# Reading a Binder Through Its Edits: A Minibinder on an Agromyces DUF7882 Domain

Two helices and the loops beside them form the surface that the binder covers on this target, a DUF7882 domain-containing protein from Agromyces. The patch is mixed: greasy side chains lie in the middle, with charged ones, mostly arginine and lysine, around them. What does a small helical protein need in order to sit there?

Target sequence: MGTLHVGRITRIDLPDIVLAHVHAVVIAKLRIHEPVLVGWISPEGHRDEVLVHPTMPVVVNYDADDRIGLVRDWLERLMRSANGVGGLQLTPEAIEELAAIGGTRVDAGAPAPAS

Starting binder sequence, 94 residues: SYNFDMDNPFIREQFDDLVRVLRAAGVSEDDAEEVAATFIELVLANNGGDLSGLDEDMVFLLVREFTRILRDFRRANPGFTAEEFKEFLRRKLN

This is the structural model for those sequences.
Amino acid sequence: MGTLHVGRITRIDLPDIVLAHVHAVVIAKLRIHEPVLVGWISPEGHRDEVLVHPTMPVVVNYDADDRIGLVRDWLERLMRSANGVGGLQLTPEAIEELAAIGGTRVDAGAPAPAS
Amino acid sequence: SYNFDMDNPFIREQFDDLVRVLRAAGVSEDDAEEVAATFIELVLANNGGDLSGLDEDMVFLLVREFTRILRDFRRANPGFTAEEFKEFLRRKLN
């Protein structure tokens, strides 16, 4: 599990693969000076949302050292959500779907087959 | 010619798509190529050379945003020039 930090207070815990995709989409929006609404379900079961403004720091911390490949179909789907009325809605179902299909890990320092 | 690798098939495809969208909006071919190159250069400027795979994913995302950005700009500026749009892009991606 990694963490998306937005501003000083907001922390959203996400699987590393989901975090990588969300971070890419958020950064793309901020690079074009557009805010992005991000919603999720709190540990208490409440719907939480934050409007990520281009002036806010966004920091990611990954749990593993592995490189994370991005899946472009998922990036496009997430970007469409980011441009929609409800923004990026990181429901448990969306997180599980993305984590199951997402990119490839390469373990740091492990002797893996050469390709 | 350009400050990015046109021999990369992915980048070439994105460049060609941008030119096609700009030509459909009434931009001359020469101006469309300049705007498309400007956009790709702006996208790549903040990623550095060591992040080539991440650079392509960011190009992919921002090229998808380009069609929406152009559509909105065209609606607000029906007689726009290529120079006006390039200047807008520089501010938007700065």

On the target, the greasy part includes A24, V25, I27, A28, I32, L75 and M79. The positive charges are K29, R31, R72 and R80, and the negative ones are E34 and E76. On the starting binder, helix 3 does most of the work. M58, L61 and L62 cover the greasy centre, D57 and E56 pair with target R72, R64 pairs with E76, and R68 pairs with E34. Helix 4 adds K92, which also pairs with E34, and L93, which rests on I32.

All structures and effects here are computed, judged from modelled interfaces and not from measurements, so real binding remains unknown.

## 1. R68N/L93H

Q: Does R68N/L93H leave the binding affinity of the binder intact?

A: No, the predicted affinity drops. In the parent sequence, R68 on helix 3 forms a salt bridge with target E34, and L93 on helix 4 covers I32. N68 touches N83 instead, and H93 makes only slight contact with I32 and H33. A likely reason is that a charge pair and a greasy contact are both weakened, though the two edits cannot be separated here. The parent sequence stays as it is.

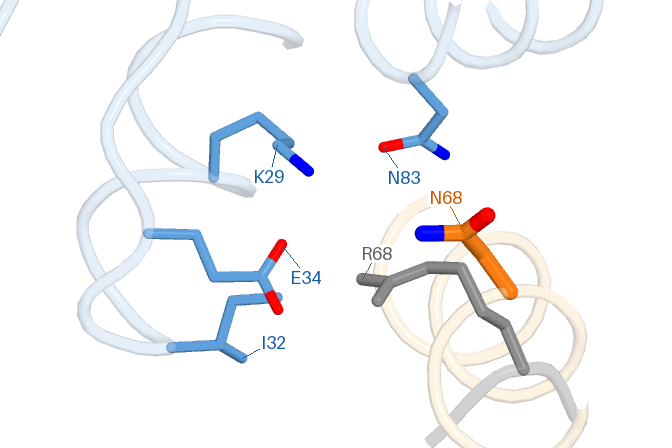
Close-up of R68N, with the old side chain gray, the new one orange and target residues K29, I32, E34 and N83 blue. Throughout, dashed lines are the polar contacts of just the one model drawn; the description keeps to bonds found in a majority of the models.

## 2. E65Q

Q: Would E65Q disrupt binding to the target?

A: No, predicted binding looks undisturbed, and the parent sequence is kept. E65, on helix 3, lies against target I32 and M79, hydrogen-bonds to N83, and sits near E34, which carries the same charge. Q65 keeps the contact with I32 and M79 and hydrogen-bonds to the backbone of A28. Glutamine is almost the same size as glutamate but neutral, so the shared shape probably matters more here than the lost charge.

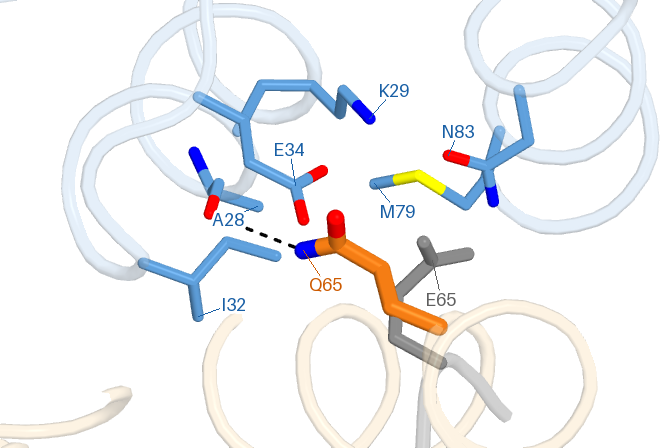
Close-up of E65Q with target residues A28, K29, I32, E34, M79 and N83.

## 3. F10Y/D17N

Q: Is binding lost with F10Y/D17N?

A: No, it is gained, according to the model, and both edits are carried forward into a new parent sequence. Both positions are on helix 1. F10 rests on target R72 beforehand, while Y10 has no steady contact, and residue 17 touches nothing before or after. Elsewhere, binder N47 now reaches R31, and E56 loses its salt bridge with R72. The contacts do not clearly explain the gain, and neither edit can claim it alone.

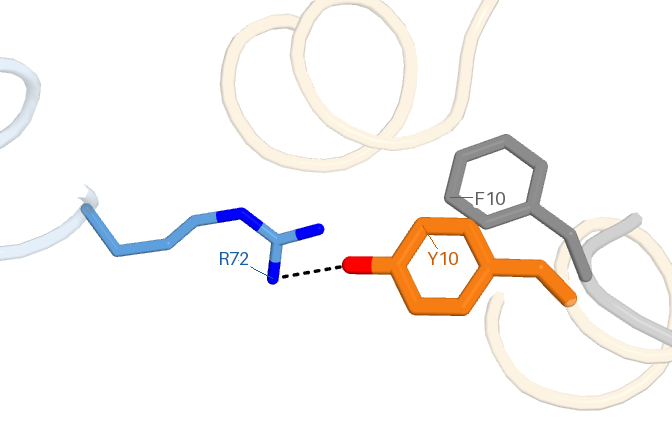
Close-up of F10Y, with the old binder laid onto the new pose, and target residue R72.

## 4. E56L/E65D

Q: Does the E56L/E65D mutant retain, exceed or fall short of the binding of the parent sequence?

A: It falls far short of it, by prediction, so neither edit is kept. Residue 56, near the start of helix 3, makes only marginal contact with target R72 as either glutamate or leucine. The clearer change is at residue 65. In the current parent sequence E65 has a salt bridge with K29 and covers I32 and M79; D65 keeps M79 and the hydrogen bond to N83 but loses K29 and I32. Aspartate is shorter than glutamate, which may explain the lost reach, but the edits were made together and the blame stays shared.

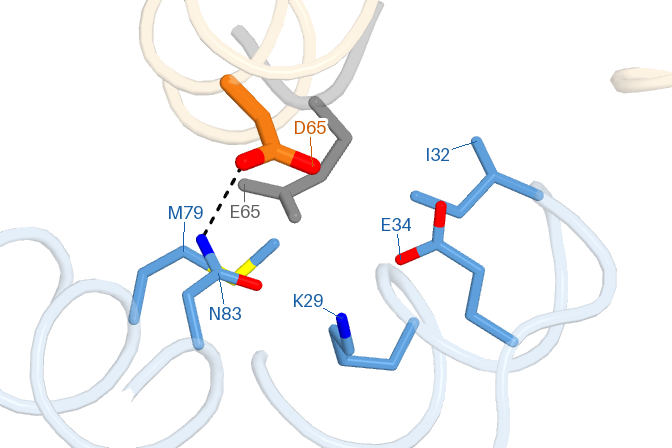
Close-up of E65D with target residues K29, I32, E34, M79 and N83.

## 5. R68K

Q: Does R68K leave the binding affinity of the binder intact?

A: No, the expected affinity drops sharply, and arginine stays. This edit keeps the positive charge, and K68 still forms the salt bridge with target E34 and still touches N83. What disappears is the hydrogen bond from R68 to N83, along with the contact between binder E65 and M79. Lysine has fewer hydrogen-bonding groups than arginine, which may contribute. Still, the surviving salt bridge means the contacts explain so large a drop only in part.

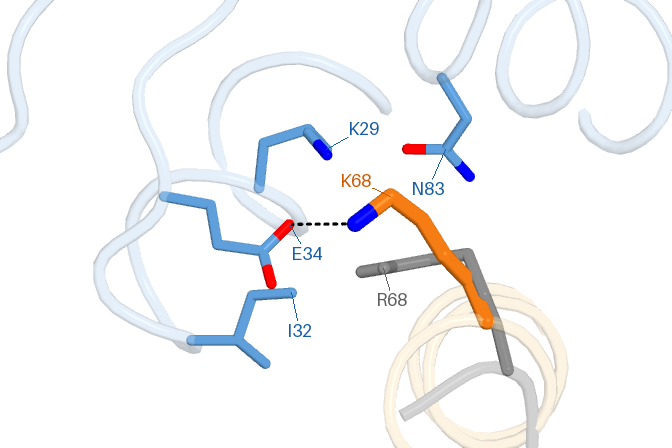
Close-up of R68K with target residues K29, I32, E34 and N83.

## 6. L62F

Q: Would L62F disrupt binding to the target?

A: Yes, binding is disrupted in the prediction, and the parent sequence keeps its leucine. L62, on helix 3, lies against target A28 and R31. F62 holds both and adds I32, while binder E56 regains a salt bridge with R72. So the mutant gains contacts and still does worse. Perhaps the bulkier ring fits poorly beside the small A28, but the contact list itself does not show why.

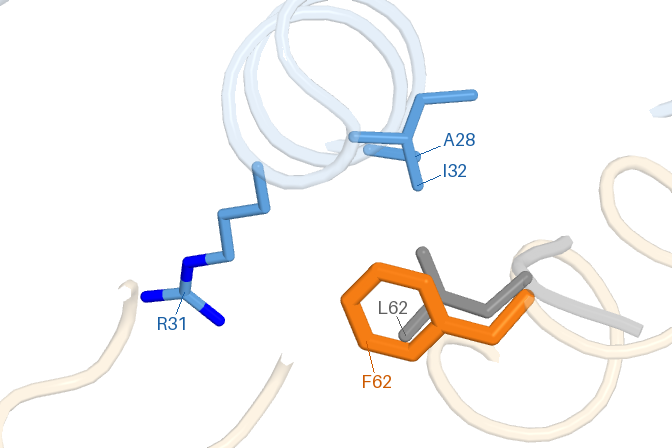
Close-up of L62F with target residues A28, R31 and I32.

## 7. D57Y/L61W

Q: Is binding lost with D57Y/L61W?

A: Yes, predicted binding declines by a large margin, and neither edit is kept. In the parent sequence, D57 forms a salt bridge with target R72 and touches L70 and L75, while L61 sits among A24, V25, A28, L75 and M79. The model gives no trustworthy placement for the mutant, so its new contacts cannot be read. Both replacements are much larger, and crowding in the middle of helix 3 is a reasonable inference, though not one that can be assigned to either edit.

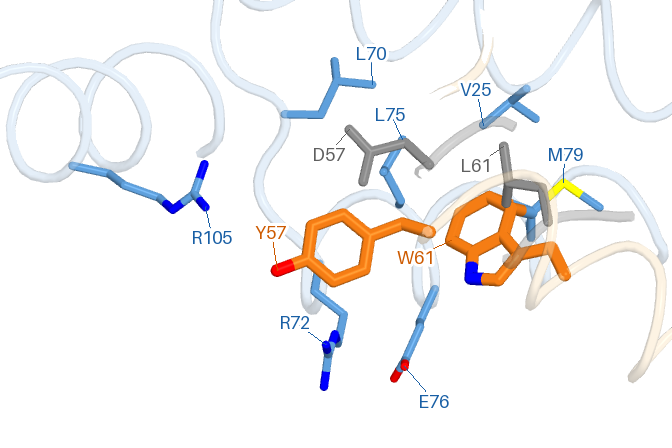
Close-up of L61W and D57Y with target residues V25, L70, R72, L75, E76, M79 and R105.

## 8. L62A/E65R

Q: Does the L62A/E65R mutant retain, exceed or fall short of the binding of the parent sequence?

A: It falls far short of it in the model, and the parent sequence stands. L62 covers target A28 and R31, and E65 has its salt bridge with K29, its hydrogen bond to N83 and its contact with I32 and M79. Once again the mutant has no reliable pose. One edit removes greasy bulk; the other places a positive charge where the parent sequence has a negative one facing K29. Either could hurt, and this mutant does not say which does.

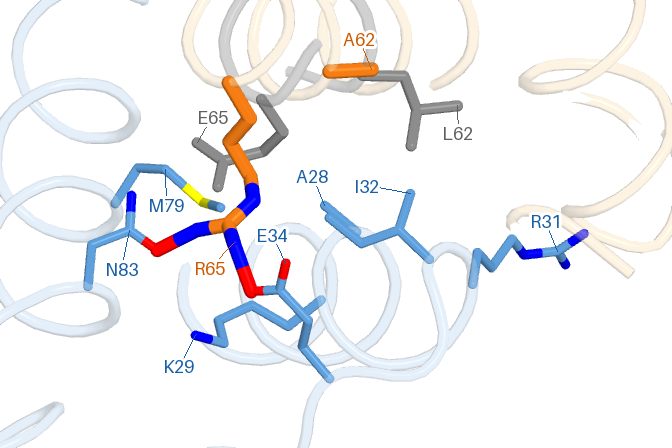
Close-up of E65R and L62A with target residues A28, K29, R31, I32, E34, M79 and N83.

## 9. F60M/R64A

Q: Does F60M/R64A leave the binding affinity of the binder intact?

A: No, the computed affinity drops steeply, and both edits are dropped. F60 and R64 sit one turn apart on helix 3. M60 still touches target R72 and E76 and adds L75, so little contact is lost there. R64, however, has a salt bridge with E76, and A64 has no steady contact at all. The short, uncharged alanine cannot replace that pairing, which probably contributes, although F60M may also play a part.

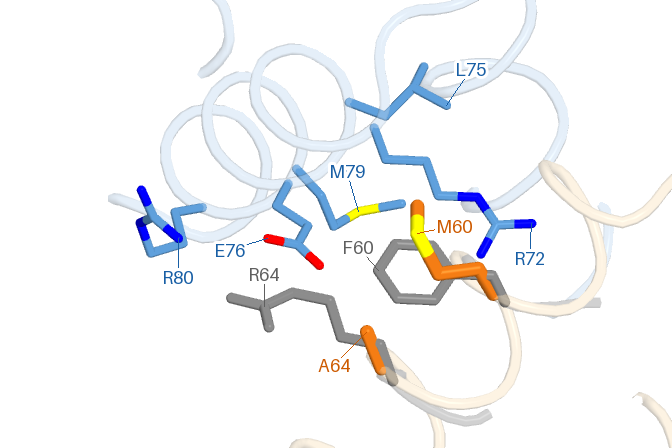
Close-up of F60M and R64A with target residues R72, L75, E76, M79 and R80.

## 10. E56Y/R68S

Q: Would E56Y/R68S disrupt binding to the target?

A: Yes, binding is strongly disrupted, according to the prediction, and the parent sequence remains. Y56 settles on target P113, and S68 touches nothing steadily, so the salt bridge from R68 to E34 is gone. The whole pose shifts too: D57 loses its salt bridge with R72, while E13 on helix 1 gains one. Serine is too short and has no charge to pair with E34, a plausible part of the loss, but the shift and the second edit blur the picture.

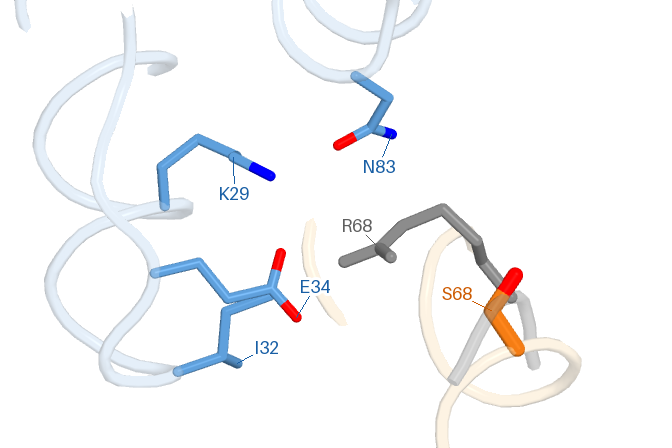
Close-up of R68S with target residues K29, I32, E34 and N83.

## 11. D57E/E65D

Q: Is binding lost with D57E/E65D?

A: Yes, predicted binding declines heavily, and neither edit is carried forward. Both keep the negative charge and change only the length: residue 57 grows by one carbon and residue 65 shrinks by one. In the parent sequence D57 pairs with target R72 and E65 with K29, but the mutant's pose is too uncertain to show what becomes of either. The inference is that charge alone may not be enough at these positions and that length may matter as well.

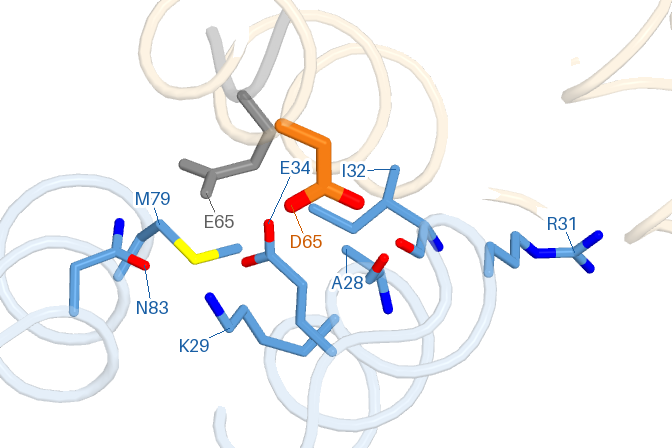
Close-up of E65D, with the variant laid onto the earlier design's pose, and target residues A28, K29, R31, I32, E34, M79 and N83.

## 12. F60L

Q: Does the F60L mutant retain, exceed or fall short of the binding of the parent sequence?

A: It falls short of it, by prediction, so phenylalanine stays. F60 lies across target R72 and E76; L60 reaches only R72. Leucine is smaller and has no aromatic ring, and a ring can rest favourably against an arginine's charged group. That may be what is missed, and here the edit stands alone, so the effect belongs to residue 60.

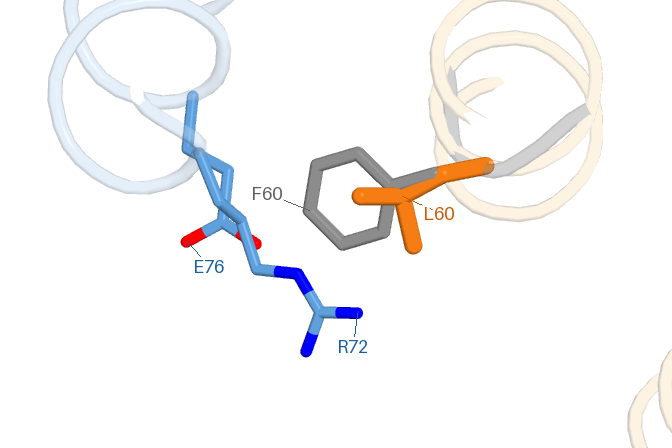
Close-up of F60L with target residues R72 and E76.

## 13. E56G

Q: Does E56G leave the binding affinity of the binder intact?

A: No, the predicted affinity actually increases, and E56G joins F10Y and D17N in the new parent sequence. E56 makes only marginal contact with target R72. G56 has no side chain to offer, yet its backbone hydrogen-bonds to R72, and the backbone of S52, in the loop just before, gains a hydrogen bond to R31. In exchange, N47 lets go of R31 and F60 loses E76. Glycine's small size may let the backbone come closer, which would suit this edge.

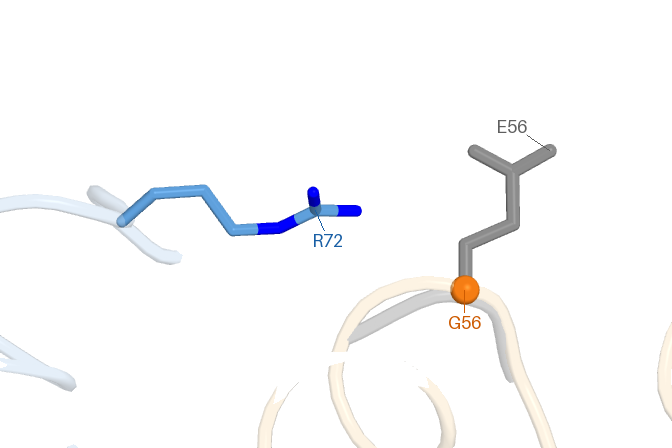
Close-up of E56G with target residue R72.

## 14. R64M

Q: Would R64M disrupt binding to the target?

A: No, modelled binding looks undisturbed, and the parent sequence is kept. R64 now lies against target E76 and M79, close to R80, which has the same charge. M64 holds the same two neighbours, and binder E65 regains a salt bridge with K29. Methionine is long and greasy, so it can plausibly preserve the contact while removing the crowding of like charges.

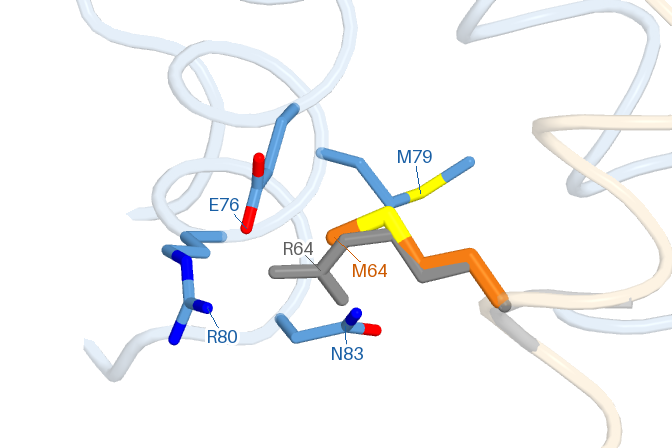
Close-up of R64M with target residues E76, M79, R80 and N83.

## 15. R68F

Q: Is binding lost with R68F?

A: Yes, expected binding declines greatly, and the edit is not kept. R68 has its salt bridge with target E34 and touches N83. F68 turns to M79, R80 and N83, which is more surface, but E34 loses its partner on helix 3. The backbone hydrogen bond from S52 to R31 goes as well. A ring cannot answer a negative charge as arginine does, and that is the likeliest reason.

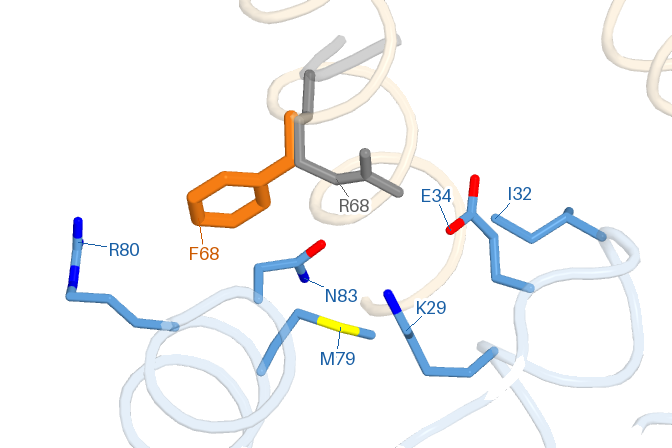
Close-up of R68F with target residues K29, I32, E34, M79, R80 and N83.

## 16. D57W/M58Y

Q: Does the D57W/M58Y mutant retain, exceed or fall short of the binding of the parent sequence?

A: It falls far short of it in the prediction, and the parent sequence stays. W57 keeps the contact with target L70 and L75 but has no charge for R72, so that salt bridge is lost. Y58 still lies on I27, A28 and R31 and adds a hydrogen bond to R31, but M58's contact with A24 is gone. The missing charge pair is a fair suspect, without clearing M58Y.

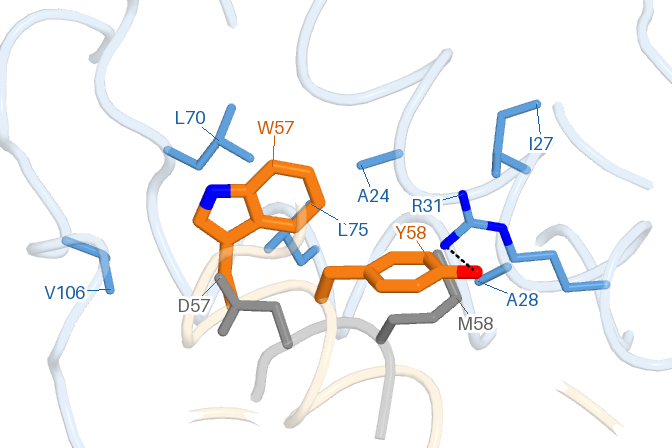
Close-up of D57W and M58Y with target residues A24, I27, A28, R31, L70, L75 and V106.

## 17. A24K

Q: Does A24K leave the binding affinity of the binder intact?

A: Yes, the predicted affinity is intact, and the parent sequence does not change. This is the binder's own A24, on helix 1, not the target's A24. Neither alanine nor lysine has a steady contact with the target there, so a neutral result is what one would expect.

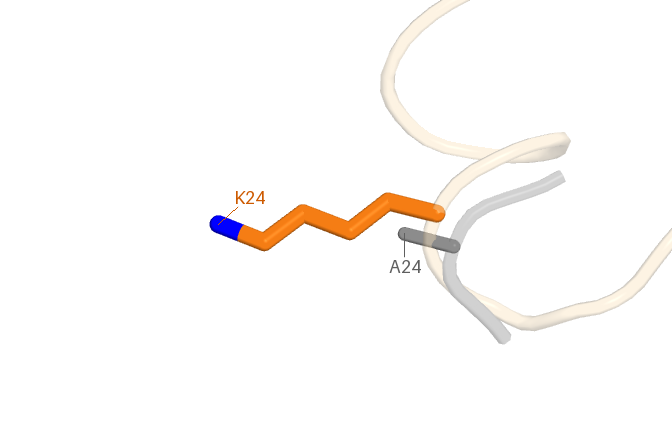
Close-up of A24K, with no target residue close enough to be drawn.

## 18. E87R

Q: Would E87R disrupt binding to the target?

A: No, binding looks undisturbed in the model, and the parent sequence is kept. Residue 87 is on helix 4, the helix that carries K92 and L93, but it has no steady contact with the target itself. Even a full reversal of charge, from glutamate to arginine, seems to matter little at a position away from the interface.

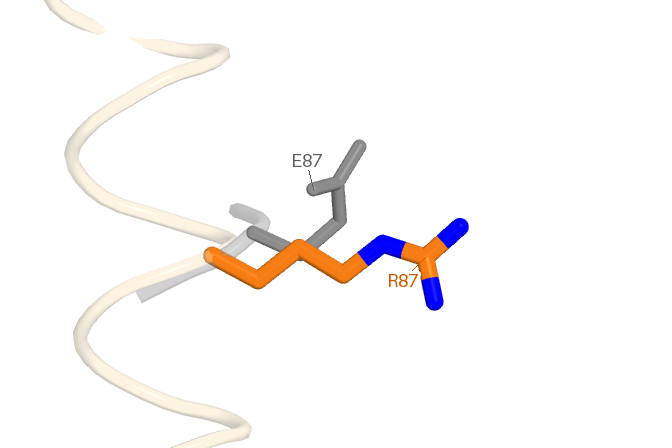
Close-up of E87R, with no target residue close enough to be drawn.

## 19. R68Q

Q: Is binding lost with R68Q?

A: Yes, predicted binding declines by a wide margin, and arginine stays. R68 pairs with target E34 and touches N83. Glutamine is polar but uncharged, so it cannot form that salt bridge, a probable cause. The mutant's own pose is too uncertain to show what Q68 does instead.

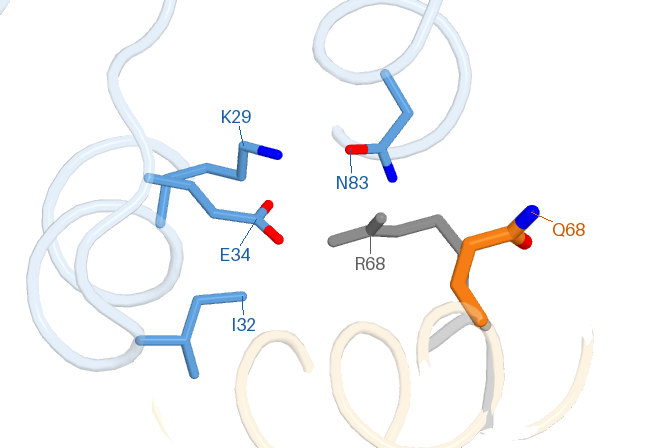
Close-up of R68Q, with the variant laid onto the earlier design's pose, and target residues K29, I32, E34 and N83.

## What this target wants from a binder

The overall best design is the starting binder with F10Y, D17N and E56G, and it is predicted to bind far better than the start.

Final binder sequence: SYNFDMDNPYIREQFDNLVRVLRAAGVSEDDAEEVAATFIELVLANNGGDLSGLDGDMVFLLVREFTRILRDFRRANPGFTAEEFKEFLRRKLN

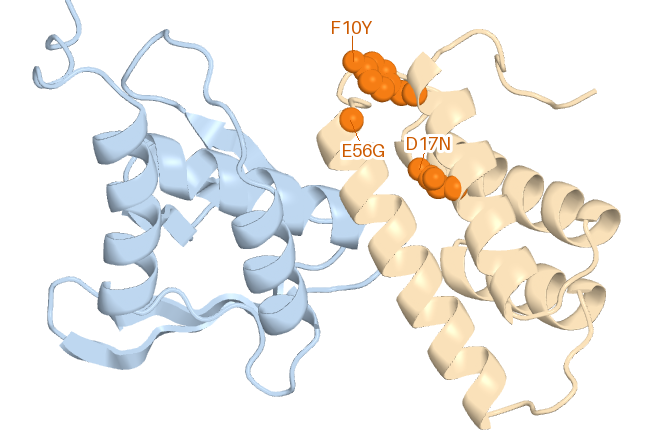
The whole final complex, target pale blue and binder pale orange, with the side chains that differ from the start as orange spheres.

What do the predictions favor? First, an arginine at binder position 68, facing target E34 and N83. Asparagine, lysine, serine, phenylalanine and glutamine all do worse there, three of them as single edits. Lysine shows that a positive charge alone does not suffice.

Next, they favor a glycine at 56, where the backbone can meet R72, and an aromatic ring at 60 over leucine. Leucine at 62 is preferred to phenylalanine, so more contact is not always better.

Position 65 accepts glutamine in place of glutamate, at least in the starting design, so length seems to count for more than charge. Aspartate and arginine appear there only in losing pairs, which makes the case against them suggestive. Position 64 tolerates methionine, which keeps the contact with E76 and M79; alanine is doubtful, having been tried only alongside F60M.

At 57, a short acid that pairs with R72 looks worth keeping, and at 61 a leucine that fills the greasy centre. Every replacement at these two positions came with a second edit, so these lessons are tentative. The same holds for leucine at 93, over I32.

The gain from F10Y/D17N remains unexplained and undivided. Positions 24 and 87, away from the target, seem free to vary. Above all, the predictions advise against oversized side chains in the middle of helix 3 and against leaving E34 without its arginine.